# Design review: a minibinder against the SPOC domain

The binder covers a surface of the SPOC domain of human SPOC domain-containing protein 1 where largely hydrophobic strands meet flanking helices and loops.

Target sequence: WEGVLDMFSIKRFRARAQLVSGHSCRLVQALPTVIRSAGCIPSNIVWDLLASICPAKAKDVCVVRLCPHGARDTQNCRLLYSYLNDRQRHGLASVEHMGMVLLP

Starting binder, 91 residues: MTADEILRIVRELRSEDSILARLISPKAFVEAMKPILIRAYKEKGNERYYRFLKTHPVTVWSLGPFLLAILDPSPEHERAAEAVIRRAEAQ

Here is the predicted structure of the unmutated complex.
Amino acid sequence: WEGVLDMFSIKRFRARAQLVSGHSCRLVQALPTVIRSAGCIPSNIVWDLLASICPAKAKDVCVVRLCPHGARDTQNCRLLYSYLNDRQRHGLASVEHMGMVLLP
Amino acid sequence: MTADEILRIVRELRSEDSILARLISPKAFVEAMKPILIRAYKEKGNERYYRFLKTHPVTVWSLGPFLLAILDPSPEHERAAEAVIRRAEAQ
Repeated sequence: WEGVLDMFSIKRFRARAQLVSGHSCRLVQALPTVIRSAGCIPSNIVWDLLASICPAKAKDVCVVRLCPHGARDTQNCRLLYSYLNDRQRHGLASVEHMGMVLLP
Repeated sequence: MTADEILRIVRELRSEDSILARLISPKAFVEAMKPILIRAYKEKGNERYYRFLKTHPVTVWSLGPFLLAILDPSPEHERAAEAVIRRAEAQ
């Protein structure tokens, strides 16, 4: 996947997705060209979500690395990382038919 | 893989130059989020949303407004959640 992350309309950057864990390239191929933030969620909600996902459903989940494309994209990526990390929050993007949770 | 193992891997692979993300299929997302939202609305005392989520089938489309209404409250997000209920009750 190659596209744009648009988090909070202020921080936009181009990125590529590299599969890090899991076997489902279908999830990566289903990503839209522009991924928009649905909001931020507290870490305790993310913990509950991660704990509720059954390990036997490996094809339904994967972990990817979102790598910024250029130097300006890298700077914006670092700002997003700091924003989420400073607030102890995870980003949530609700792409059309998929959940995505940013894990700073 | 457990949630603890995922977080350990994320900590080992984290970098300020990239962001790790978990992608979740629509079915798995709804199955995981529905109980969480039901519990959250019960704890908040919003009995109307609580009862609706317990008694109706939900999709990614209909679940999103309830998620946003509790995690990022605004009049727009609450109107969207109420519209979902009204459409279901009109059927």

Every structure and outcome here comes from computation, and none from measurement. Each variant is built on and compared with the baseline, the best design at that point. The starting binder cannot be placed reliably on the target. For variants that share this problem, any contacts quoted are borrowed from a related design with a defined pose, so the explanations are tentative.

## The binder's strand and its surroundings

For the Ala21Phe variant, we'd expect weaker binding than the baseline's. Neither has a dependable pose. In the related design, binder strand residue Ala21 pairs its backbone with target Val64 and rests against Leu66. A phenyl ring may be too large for such a close approach.

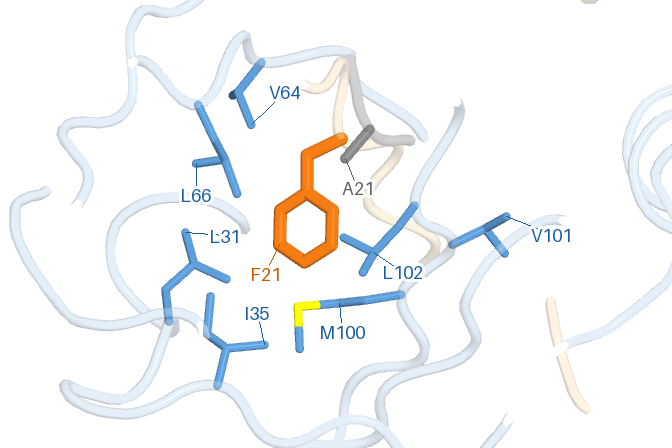
Ala21Phe, with the old side chain in gray, the new one in orange, and target residues including Val64, Leu66 and Leu102 in blue. Dashes in these pictures mark polar contacts in a single prediction; some don't hold up in repeat predictions, and the text doesn't count them.

Arg14His/Ile19Leu/Leu67Lys probably hinders predicted binding, and the pose stays unresolved. In the related design, the binder's loop residue Arg14 hydrogen-bonds to target Tyr81 and Asn85, strand residue Ile19 nestles against target Leu80 and Tyr81, and Leu67 in helix 4 meets target Ile41. Histidine's shorter reach, leucine's different branching or lysine's charge could each be responsible.

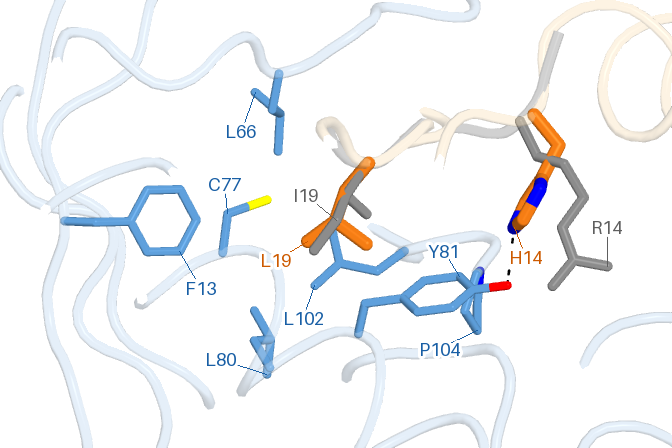
Ile19Leu and Arg14His near target Leu66, Leu80, Tyr81 and Pro104.

The Leu13Ala/Arg39Glu/Ser74Thr variant is expected to bind about as well as the baseline. It trims a side chain in binder helix 1, reverses a charge in helix 2 and adds a methyl group in a loop. No reliable contacts are available to distinguish tolerance from effects that cancel.

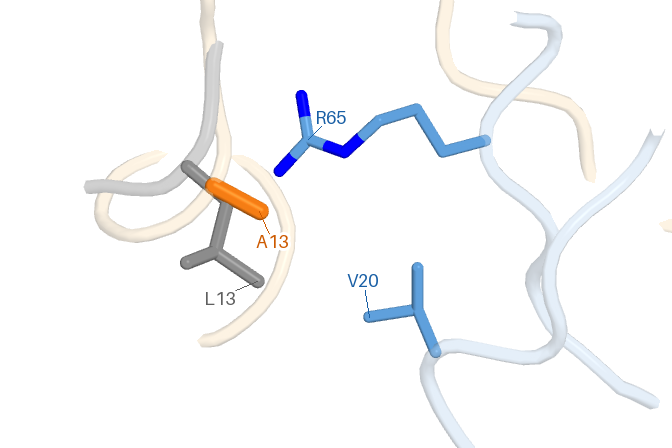
Leu13Ala beside target Val20 and Arg65.

Ile36Ser, in binder helix 2, probably disfavors modelled binding. Its placement is uncertain, but the related design lays Ile36 against target Asp48 and Leu49. Serine is polar and a poor helix former, so it might cover that patch less well or loosen the helix.

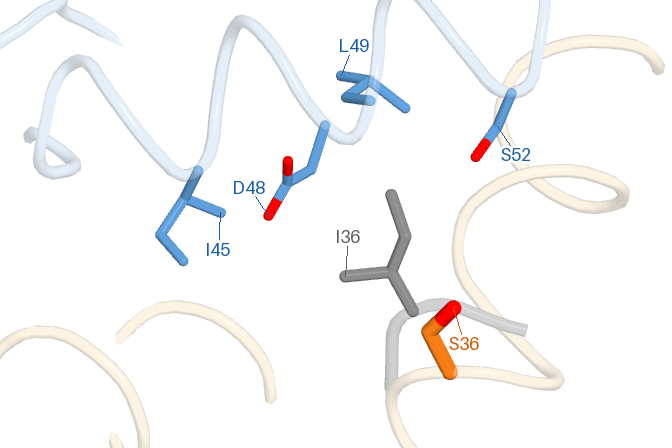
Ile36Ser near target Ile45, Asp48, Leu49 and Ser52.

Versus the baseline, the Met1Tyr variant is predicted to be the weaker binder. The binder's first residue touches target Ser21 in the related design. A rigid ring may fit there less easily than flexible methionine, though without a settled pose the cause remains open.

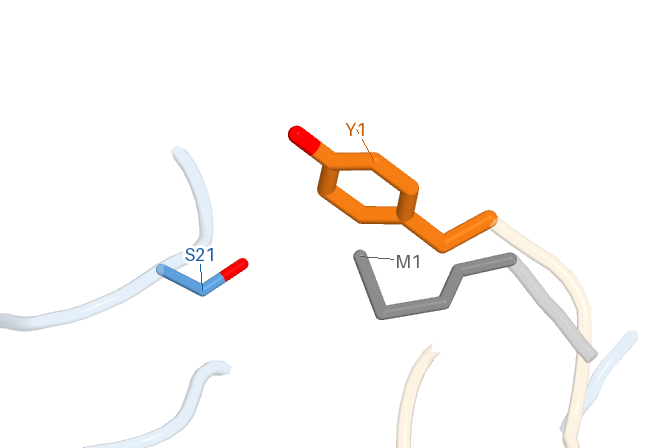
Met1Tyr beside target Ser21.

Think of Pro26Leu as a downgrade to predicted binding. This complex is also unresolved, but in the related design Pro26 begins binder helix 2 and leans on target His97. Proline restricts the backbone, so leucine may relax the turn from strand into helix.

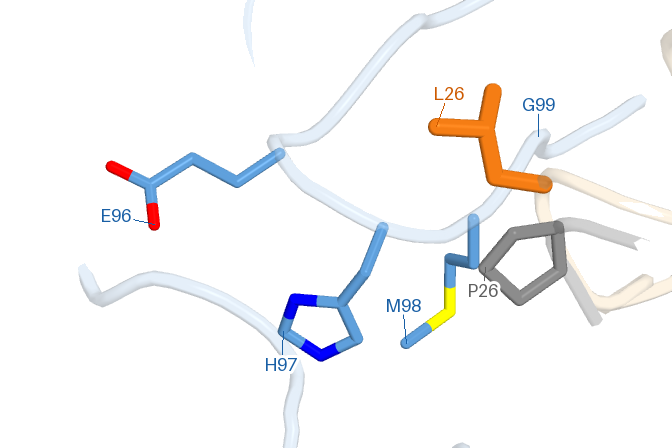
Pro26Leu near target Glu96, His97 and Met98.

For the Trp61Leu variant, we'd expect binding on par with the baseline's. Neither is reliably placed. In the related design, Trp61 of binder helix 4 lies against target Glu96, a polar loop residue that may gain little from a large aromatic neighbor.

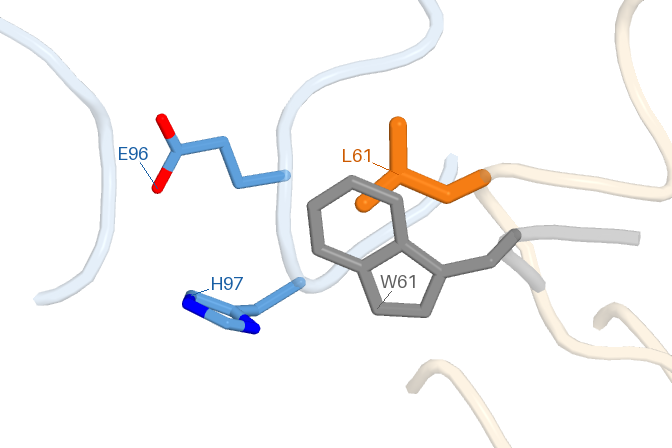
Trp61Leu beside target Glu96 and His97.

## Along the strand

For this binder, Leu20Trp hinders computed binding, and the pose is again uncertain. In the related design, Leu20 lies along target Arg65 while its backbone hydrogen-bonds to target Leu103. A bulky indole could interfere with that pairing.

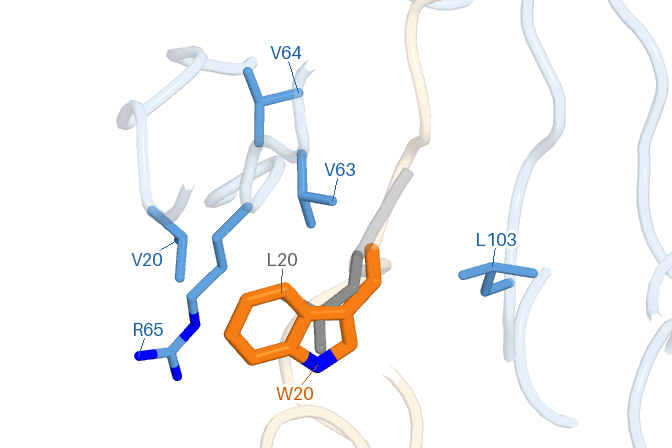
Leu20Trp among target Val20, Val63, Arg65 and Leu103.

The Ser18Tyr/Ile24Met/Ile36Ala variant is predicted to bind about as well as the baseline, which remains the starting design. The mutations fall in a binder loop, the strand and helix 2, with no trustworthy pose to separate their effects. Alanine at position 36 may be more acceptable than serine because it is nonpolar and favors helices, or the other mutations may mask a cost.

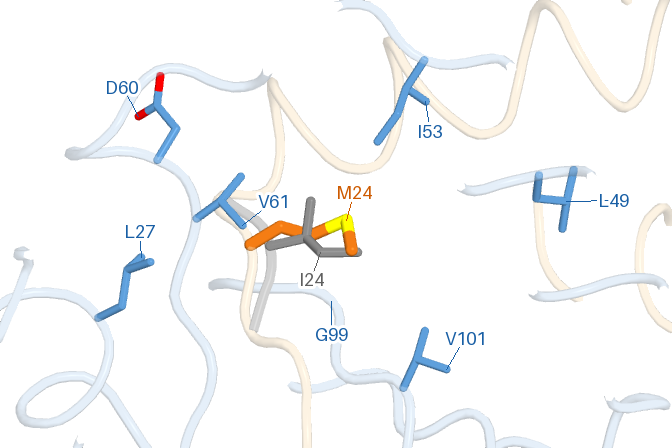
Ile24Met near target Leu49, Ile53, Gly99 and Val101.

Arg22Ile, within the binder's strand, favors predicted binding and becomes the baseline. The complex now has a credible pose. Ile22 presses against target Leu50 and Leu103, and its backbone hydrogen-bonds to that of target Val101. The likely explanation is that this hydrophobic site offers arginine's charge no partner, whereas isoleucine matches the surrounding leucines and, being beta-branched, suits a strand.

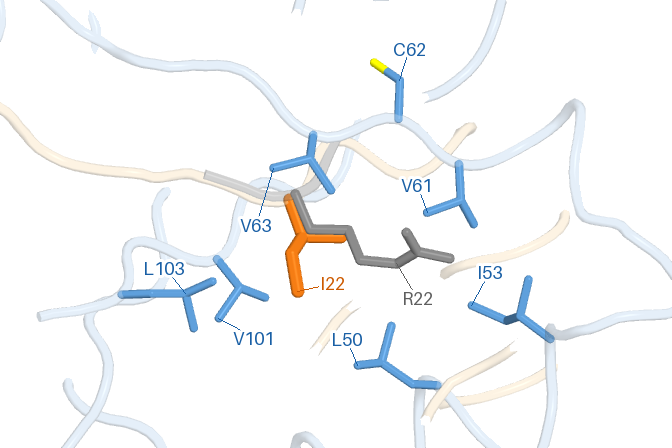
Arg22Ile among target Leu50, Val63, Val101 and Leu103.

## Helix 2 and the rim of the site

Versus the baseline, the Ala28Arg variant is predicted to be the stronger binder, and it is carried forward. In binder helix 2, alanine simply touches target Asp60. Arginine keeps that contact, adds a salt bridge to it and hydrogen-bonds to the backbone of target Ile53. Unlike position 22, this site supplies partners for a positive charge, which plausibly explains the gain.

Other contacts shift too. Binder Met1 gains a backbone hydrogen bond with target Ala56, for example, while binder Glu31 loses its salt bridge to target Lys57.

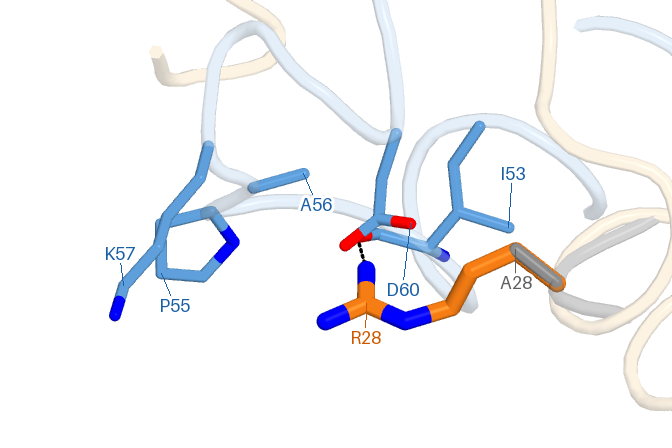
Ala28Arg near target Ile53, Lys57 and Asp60.

## Helices 1 and 4

Think of Leu13Trp as a neutral mutation for predicted binding. Either side chain in binder helix 1 rests on target Val20, so the larger ring finds no new partner. Elsewhere, binder Ser18 gains a hydrogen bond to target Arg65, but binder Arg14 approaches the like charge of target Arg89 and binder Phe29 leaves target Leu92. These shifts may offset one another, and the mutation is not kept.

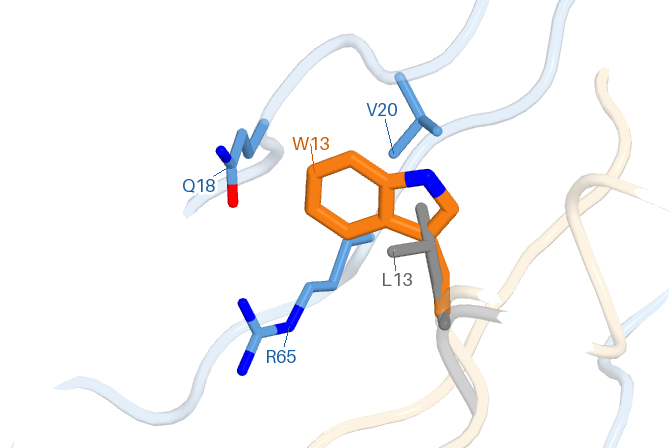
Leu13Trp beside target Gln18, Val20 and Arg65.

For the Leu68Arg variant, we'd expect binding to match the baseline's. The arginine in binder helix 4 retains leucine's contact with target Ala38 and adds a salt bridge to target Glu96. Meanwhile, binder Pro26 loses target His97 and Met98, and binder Ile24 loses target Leu49. Lost packing, or the cost of stripping water from the charges, may cancel the bridge's benefit. Leucine stays.

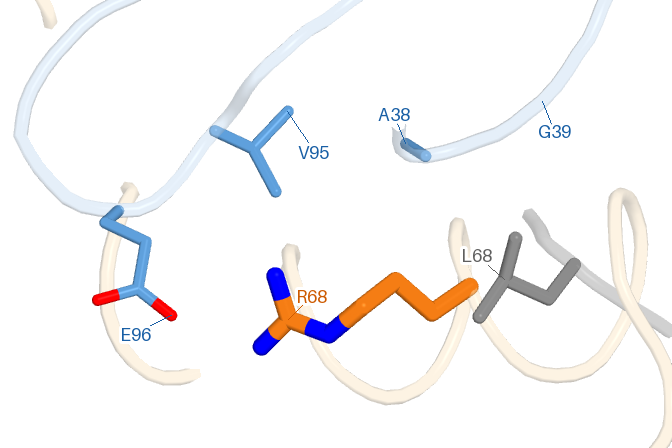
Leu68Arg near target Ala38, Gly39 and Glu96.

Leu7Arg is binding-neutral in the predictions, leaving the baseline unchanged. Both residues lie against target Trp47 from binder helix 1. Arginine's aliphatic stem and flat guanidinium group can cover an aromatic ring, which may let it stand in for leucine.

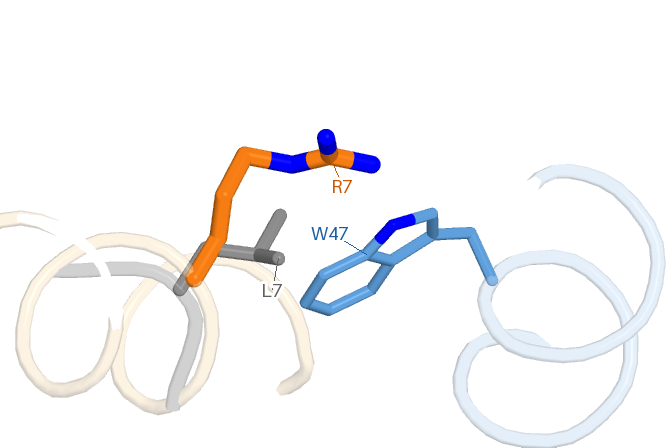
Leu7Arg beside target Trp47.

The Leu7Arg/Gly64Val/Leu71Phe variant is expected to bind more avidly than the baseline, and all three mutations are kept. Binder Arg7 preserves the contact with target Trp47. In binder helix 4, Gly64 only grazes target Val95, whereas Val64 sits against target Leu92. Binder position 71 trades target Ile41 for Pro42 and Ile45, and gains a backbone hydrogen bond to target Arg89.

Since Leu7Arg is neutral alone, fuller hydrophobic packing by helix 4 is a reasonable explanation. No variant isolates Gly64Val or Leu71Phe, however, so the credit belongs to the combination.

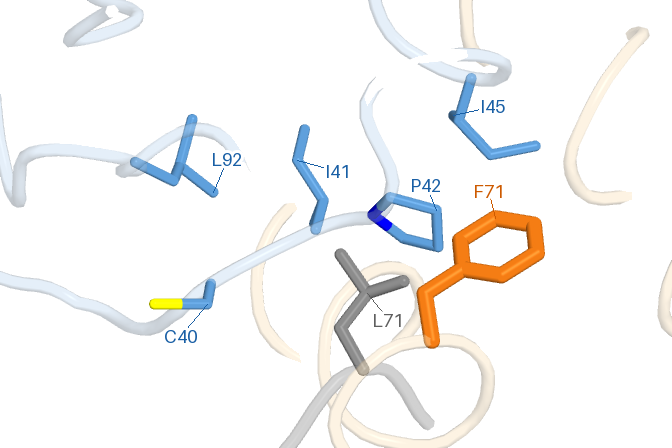
Leu71Phe near target Ile41, Pro42, Ile45 and Leu92.

## The assembled interface

The best design overall is Leu7Arg/Arg22Ile/Ala28Arg/Gly64Val/Leu71Phe. Its predicted binding is far better than the starting design's, and its interface is modelled with moderate confidence.

Final sequence: MTADEIRRIVRELRSEDSILAILISPKRFVEAMKPILIRAYKEKGNERYYRFLKTHPVTVWSLVPFLLAIFDPSPEHERAAEAVIRRAEAQ

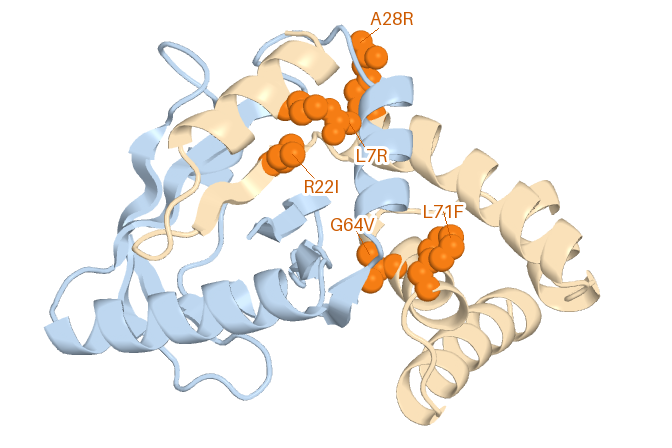
The final complex, with the target in pale blue, the binder in pale orange and side chains that differ from the start as orange spheres.

## What this target wants

The predictions favor a binder strand, here positions 19 to 24, that pairs its backbone with target Cys62, Val64 and Leu66 on one side and Gly99, Val101 and Leu103 on the other. Its side chains are best nonpolar and matched to the available space. The clearest case is isoleucine at 22, against target Leu50 and Leu103, alongside leucine at 20 and a small alanine at 21.

Around the strand, they favor arginine at binder position 28, facing target Asp60. They also favor the combination that puts valine at 64 against target Leu92 and phenylalanine at 71 against target Pro42 and Ile45. Binder Met1 and Pro26 are worth retaining, as, less certainly, are Arg14, Ile19 and Leu67.

The predictions argue against arginine at binder position 22, bulky aromatics at 20 or 21, and probably serine at 36. Positions 7, 13, 61 and 68 accept the single substitutions tried without benefit, so a larger side chain or an added salt bridge is not enough by itself to raise predicted affinity.